The target is an archaeal nucleotidyl transferase of the AbiEii/AbiGii toxin family.

Target sequence: MIRITNTIEYDETRRIIKVRKEKLTMEDTIALAFSRILEKENVRYAIVAGYVALLFGRSRRSDDVDFIIENISLGKFASLCEKLFKAGFKFLHSNEKTLETVRMAYHSLEKGDRIRFTFGEYPIPNVEMKFATTRLDKISIEESMMIHVNEDVLRISPLELQIAYKLYLGSEKDVEDARFLYKLFKNILDGEKLSKWCRLLDVNLKCLES

Starting minibinder sequence: MTRAEKDLKNLRDHLAELRKTIASGDKELTAGIASFTRSSIEDYRQYYPEEVENDPEIQEVIARLDRLMS

In silico complex, binder last:
Amino acid sequence: MIRITNTIEYDETRRIIKVRKEKLTMEDTIALAFSRILEKENVRYAIVAGYVALLFGRSRRSDDVDFIIENISLGKFASLCEKLFKAGFKFLHSNEKTLETVRMAYHSLEKGDRIRFTFGEYPIPNVEMKFATTRLDKISIEESMMIHVNEDVLRISPLELQIAYKLYLGSEKDVEDARFLYKLFKNILDGEKLSKWCRLLDVNLKCLES
Amino acid sequence: MTRAEKDLKNLRDHLAELRKTIASGDKELTAGIASFTRSSIEDYRQYYPEEVENDPEIQEVIARLDRLMS
């Protein structure tokens, strides 16, 4: 067990990051609720993008939590949607819980587009979801890391890939997130993997040291 | 169209889709559509219990869902 902070530990034997939170954010709540349903339905996934930094303590908010899920059939997607609706998720742009809206959402996913769900009465944050379409998407799922948030679980894309990808995106916010994650997890990051991702994405590791 | 008329239409569309799916022989699609249809009927029964109880088409589908999902 490697201590990262007073509230974050790494179990290197199981390759699990453990986060203790006294109070969950709305982003945490939505991420855990959606993840629980994906797990119960045996749909592989990884959480990516901005929420991951928030999970580990960045003091900013996000309008969404981004999921990449494995490609699934329309039948499995319909079953997934039924469980999501029962749990209080709704499509962002349609309150109709019909086969027509499910088929339309599936069609969008097949084209590589993202779809969005709201949770409960809250218009934000929402879940944004896509099928894995790129090689990086598939690797994010295949090499996902399990995170324990108190008694709950979720999965994120590998930290090395997230850091490199945030540098690739290159916005001020993304670079700040990448530096935050790098500094926080430097003792457990695989430097060889991080370097390989940076070369693949044509980004300079020096940005992490400024 | 009233809310009740819209809800009835949506339910009937679900039933028609389930029938097509069963006829196709695609078992995974049928299981997913059946699960979704059962939830729709449960919601519909909550708001329109007499319509559910008195419609032989809806009752036939309920019986079929019980067989498919048992």
């Amino acid at each position: 067990m490697i201590r990262i902070t007073n509230t974050i530990e790494y179990d290197e034997t199981r390759r699990i990051i453990k986060v203790r939170k006294e109070k969950l954010t709305m982003e945490d709540t939505i991420a855990l609720a959606f993840s629980r349903i994906l797990e119960k339905e045996n749909v592989r996934y990884a959480i990516v993008a901005g929420y991951v930094a928030l999970l580990f303590g960045r003091s900013r908010r996000s309008d969404d939590v981004d999921f990449i899920i494995e490609n699934i059939s329309l039948g499995k997607f319909a079953s997934l949607c039924e469980k999501l609706f029962k749990a209080g998720f709704k499509f962002l742009h349609s309150n109709e819980k019909t086969l027509e809206t499910v088929r339309m959402a599936y069609h969008s996913l097949e084209k590589g587009d993202r779809i969005r769900f709201t949770f409960g009465e809250y218009p934000i944050p929402n879940v944004e979801m896509k099928f894995a379409t790129t090689r990086l998407d598939k690797i994010s799922i295949e090499e996902s890391m399990m995170i324990h948030v108190n008694e709950d679980v979720l999965r994120i894309s590998p930290l090395e890939l997230q850091i490199a990808y945030k540098l690739y995106l290159g916005s001020e916010k993304d670079v700040e997130d990448a530096r935050f994650l790098y500094k926080l997890f430097k003792n457990i990051l695989d430097g060889e993997k991080l370097s390989k991702w940076c070369r693949l994405l044509d980004v300079n590791l020096k940005c992490l040291e400024s | 169209m009233t809310r009740a008329e819209k809800d009835l239409k949506n339910l009937r569309d679900h039933l028609a889709e389930l029938r097509k799916t069963i006829a196709s022989g695609d078992k995974e699609l049928t299981a997913g559509i059946a699960s979704f249809t059962r939830s729709s009927i449960e919601d519909y029964r909550q708001y329109y219990p007499e319509e559910v109880e008195n419609d032989p088409e809806i009752q036939e589908v309920i019986a079929r869902l019980d067989r498919l999902m048992s």

All structures and binding outcomes described here are computational predictions rather than measurements.

## Step 1: I33N

Introducing I33N into the binder lowers its predicted affinity for the target. The edit replaces a hydrophobic side chain in helix 2 with a polar amide. Neither design docks reliably, so no particular contact can be blamed, and the starting design remains the running best.

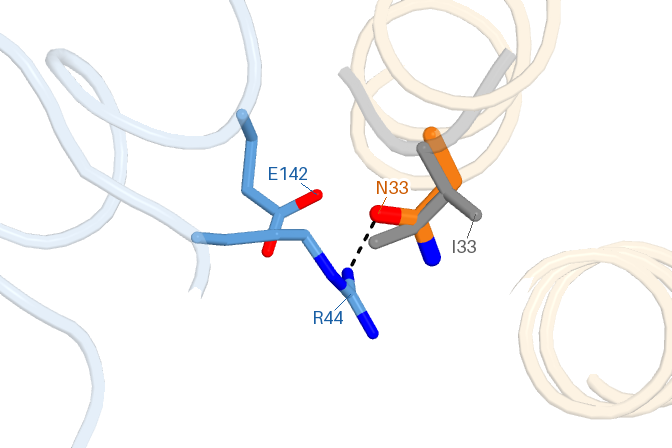
I33N near target Arg44 and Glu142, with the old binder superposed on the new pose; old side chains are gray, new ones orange and target residues blue. In every panel, a dashed line is a polar contact in that particular model; the text follows the consensus of the predictions, so the two can differ.

## Step 2: F36D and S39I

The model indicates that F36D with S39I weakens the interface. Helix 2 trades an aromatic ring for a carboxylate and, one turn along, a hydroxyl for a branched hydrocarbon. The binder's placement stays uncertain, and both edits are dropped.

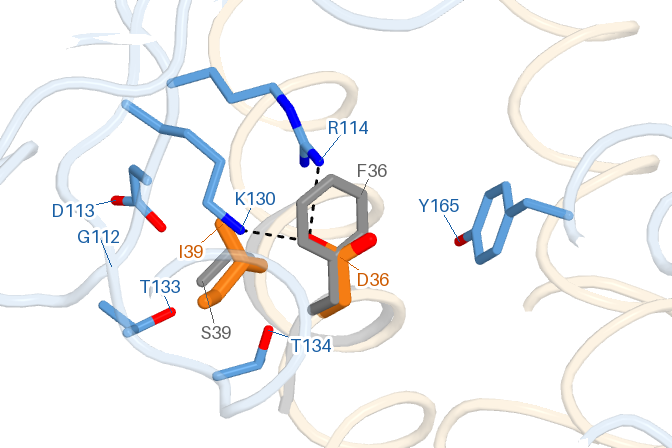
F36D and S39I near target Asp113, Arg114, Lys130 and Tyr165, with the old binder superposed on the new pose.

## Step 3: N10H

N10H leaves the binder's predicted potency about the same. Exchanging an amide for an imidazole keeps this helix 1 position polar and brings no dependable binding mode. The edit is not kept.

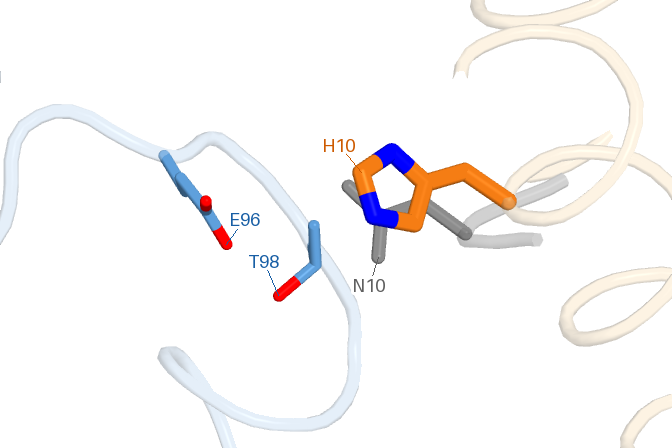
N10H beside target Glu96 and Thr98.

## Step 4: S39P

The complex bearing S39P is predicted to be looser than with the running best. Proline lacks a backbone amide hydrogen and may distort helix 2, although there are no trustworthy contacts to support this. The binder keeps Ser39.

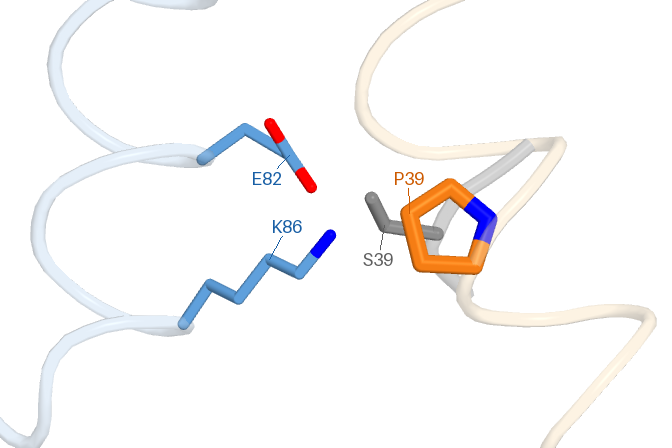
S39P beside target Glu82 and Lys86.

## Step 5: S35N

Introducing S35N leaves predicted affinity essentially unchanged. Serine and asparagine can both donate and accept hydrogen bonds, but neither has a well-defined partner at this stage. The running best is unchanged.

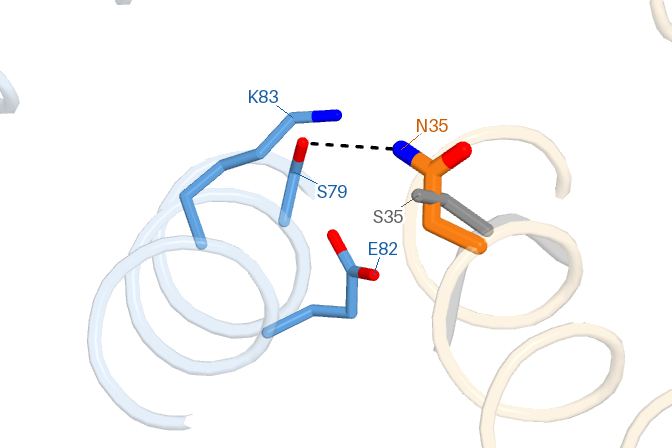
S35N beside target Ser79, Glu82 and Lys83.

## Step 6: L29F

According to the model, L29F weakens the interface. A larger, more rigid hydrophobe in helix 2 leaves the docking unresolved, and the edit is discarded.

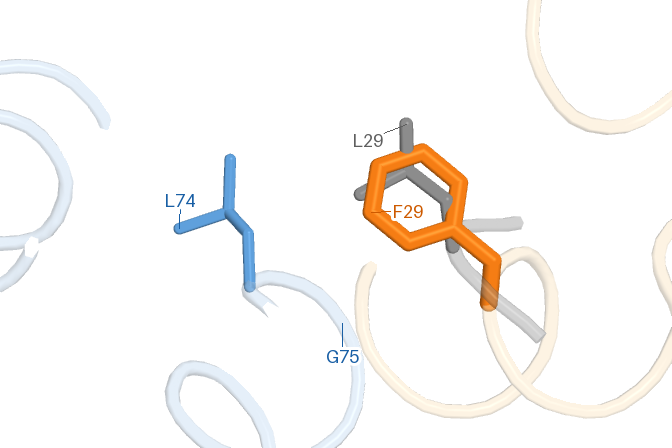
L29F beside target Leu74 and Gly75.

## Step 7: S35N and F36Q

Together, S35N and F36Q render the binder less potent in the prediction. Since S35N alone is neutral, replacing the ring of binder Phe36 with a polar amide is the likelier cause. The pose is again unreliable, and neither edit is retained.

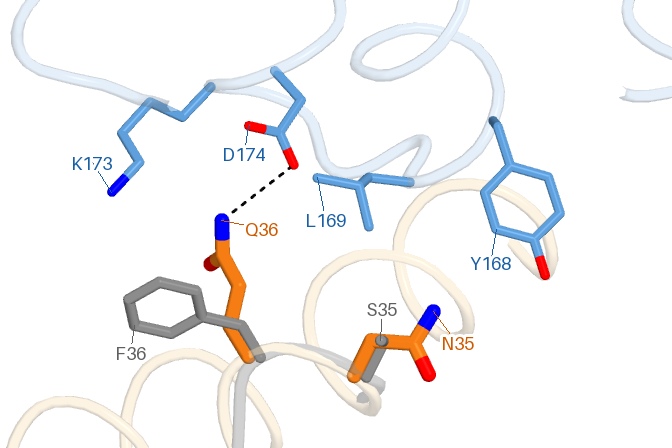
S35N and F36Q near target Tyr168, Leu169, Lys173 and Asp174, with the old binder superposed on the new pose.

## Step 8: L29Y and G32F

With L29Y and G32F, the modelled complex is looser than with the running best. Two aromatic rings add bulk to one face of helix 2 without settling its position on the target. Their effects cannot be separated, and the starting design stands.

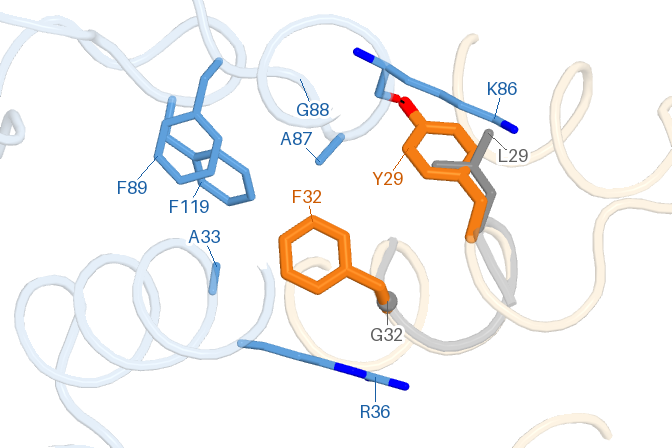
L29Y and G32F near target Arg36, Lys86, Phe89 and Phe119, with the old binder superposed on the new pose.

## Step 9: L29S

Introducing L29S greatly raises predicted affinity. Where the leucine design has no clear binding mode, this one docks with confidence, and binder Ser29 forms a hydrogen bond with Ser73 in a target loop. A short side chain plausibly lets helix 2 approach the start of the adjoining target helix, at Leu74 and Gly75, where leucine or an aromatic ring may be too bulky. This design becomes the running best.

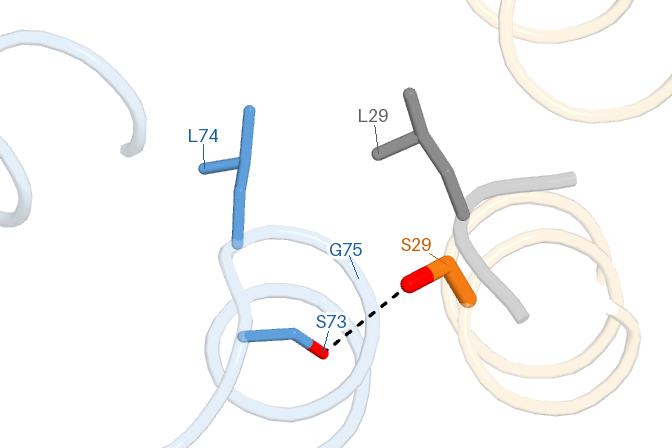
L29S beside target Ser73, Leu74 and Gly75.

## Step 10: E17H and S29P

The model indicates that E17H with S29P severely weakens the interface. Before the edits, Glu17 in binder helix 1 rests against target Leu99 and forms a salt bridge with target Arg103, while binder Ser29 bonds to target Ser73. Afterwards, the docking is no longer reliable. Histidine removes the negative charge, and proline removes the hydroxyl and constrains the backbone. Either could be responsible, and both are dropped.

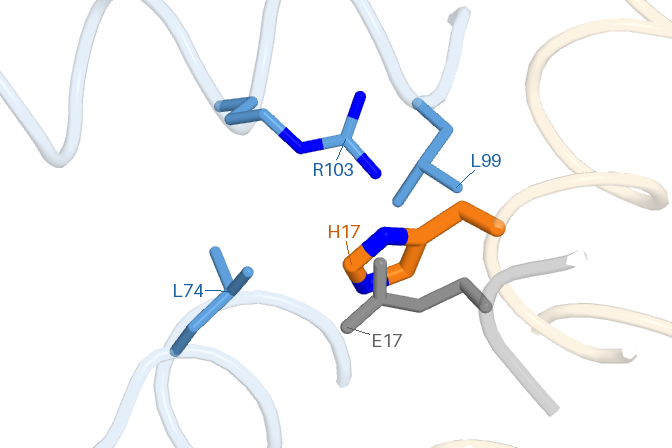
E17H near target Leu74, Leu99 and Arg103, with the variant superposed on the earlier design's pose.

## Step 11: R19Q

R19Q renders the binder more potent in the prediction. Neither arginine nor glutamine at this helix 1 position makes lasting contact with the target, but a salt bridge appears elsewhere, between binder Lys9 and target Glu100. The effect is presumably indirect, perhaps through a small shift of the helix or the lower positive charge. R19Q joins L29S in the running best.

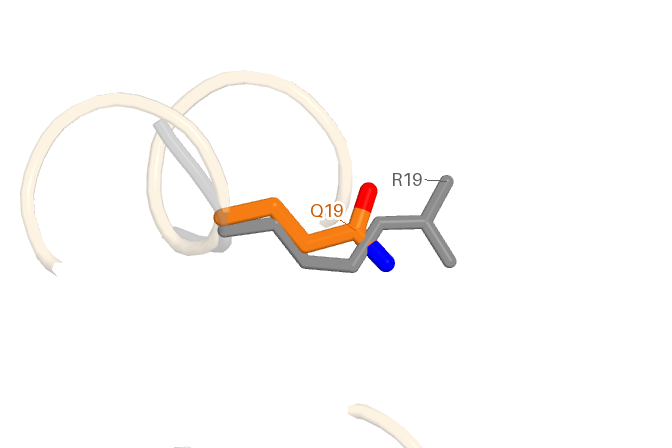
R19Q, with no target residue close enough to be drawn.

## Step 12: E17D and E42D

The complex bearing E17D and E42D is predicted to be much looser than with the running best. Each edit shortens an acidic side chain by one methylene group. Binder Asp17 still lies against target Leu99 and pairs with target Arg103, and in helix 2, Asp42 loses only the glancing contact of Glu42 with target Lys86. These contacts do not explain so large a loss, though aspartate's shorter reach and poorer helix propensity may contribute. Both glutamates are retained.

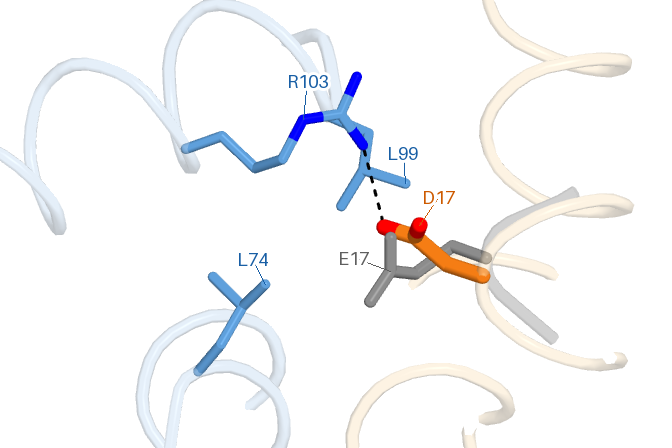
E17D near target Leu74, Leu99 and Arg103.

## Step 13: D7I and S29A

Introducing D7I and S29A keeps predicted affinity at about the same level. Position 7, in binder helix 1, has no persistent target contact either way. Binder Ala29 gives up the hydrogen bond to target Ser73 and just grazes target Gly75, and the bond from binder Ser35 to target Lys83 also disappears. This tolerance suggests that small size matters more than the hydroxyl at position 29, although D7I could be masking a cost. The pair is not adopted.

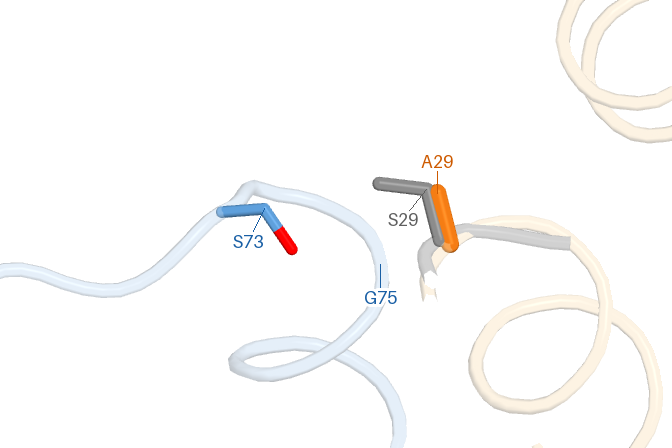
S29A beside target Ser73 and Gly75.

## Step 14: D7I and R64E

According to the model, D7I with R64E strengthens the interface. Neither position 7 nor position 64, in binder helix 4, engages the target steadily before or after, so the contacts offer no explanation. Altered helix stability or charge distribution is possible, but neither edit is tested alone. Both enter the running best.

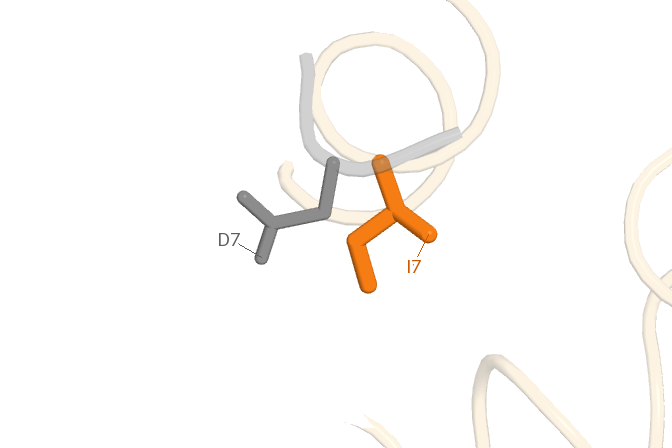
D7I, with no target residue close enough to be drawn.

## Step 15: E28D

E28D makes the binder neither appreciably more nor less potent in the prediction. Glu28 in binder helix 2 only brushes target Ser73 and Lys76, and the shorter aspartate loses those touches. They appear to contribute little, and the edit is not carried forward.

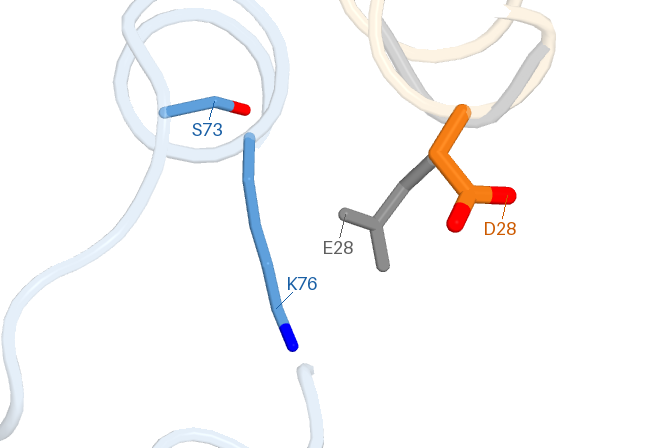
E28D near target Ser73 and Lys76.

## Step 16: S29L

With S29L, the modelled complex is far looser than with the running best. The restored leucine presses against target Leu74 in place of the hydrogen bond to target Ser73, and binder Ile33 loses its packing against target Gly75. The likely reason is that the larger side chain holds helix 2 away from the surface, consistent with the tolerance of alanine and the poorer result with phenylalanine. The binder keeps Ser29.

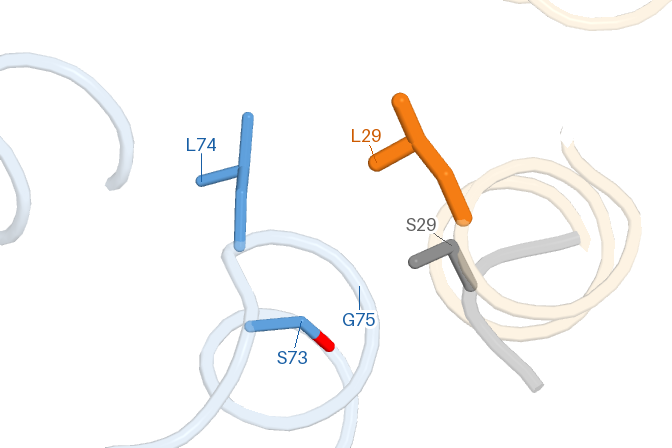
S29L beside target Ser73, Leu74 and Gly75.

## The final design and the target's preferences

The best design overall comes from step 14 and carries D7I, R19Q, L29S and R64E. It has a confidently modelled interface and is predicted to bind far better than the starting design.

Final sequence: MTRAEKILKNLRDHLAELQKTIASGDKESTAGIASFTRSSIEDYRQYYPEEVENDPEIQEVIAELDRLMS

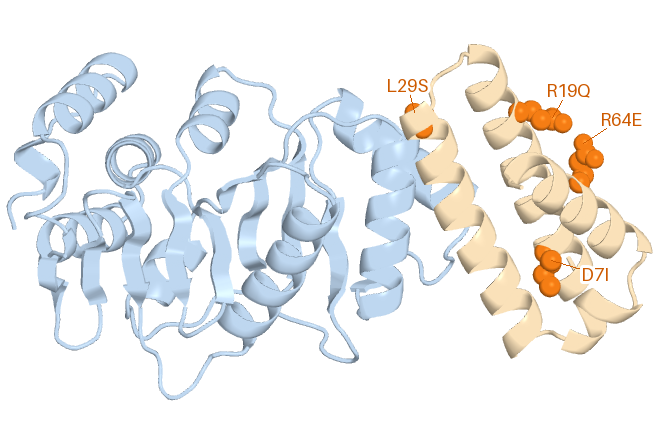
The final complex, with the target in pale blue, the binder in pale orange and side chains that differ from the start as orange spheres.

The predictions favor a binder that lays two helices against a mostly helical site with a hydrophobic center and charged margins. On binder helix 2, position 29 calls for a small residue, with serine the best supported, and Ile33 fits against target Gly75. Binder Phe36 supplies a large nonpolar anchor among target Ala78, Glu82, Phe85, Thr98, Leu99 and Val102. Around it, polar side chains suit the surface: binder Ser35 hydrogen-bonds to target Glu82 and Lys83, Ser39 contacts Glu82 and bonds to Lys86, and Asp43 forms a salt bridge with that same lysine.

On binder helix 1, the modelled interface favors complementary charges, with Lys9 opposite target Glu100, and Asp13 and Glu17 opposite target Arg103. Binder Asp13, His14 and Glu17 cover target Leu99, while Asn10 bonds to its backbone and leans on target Thr98. Several of these positions are never varied, so their roles rest on the predicted structure alone.

Above all, the predictions argue against bulk at binder position 29. More tentatively, because the evidence comes from paired edits or uncertain poses, they disfavor polar replacements for binder Ile33 and Phe36, proline in helix 2, and shortening Glu17 and Glu42 together. They also favor exploring beyond the interface, where edits can improve computed binding without touching the target.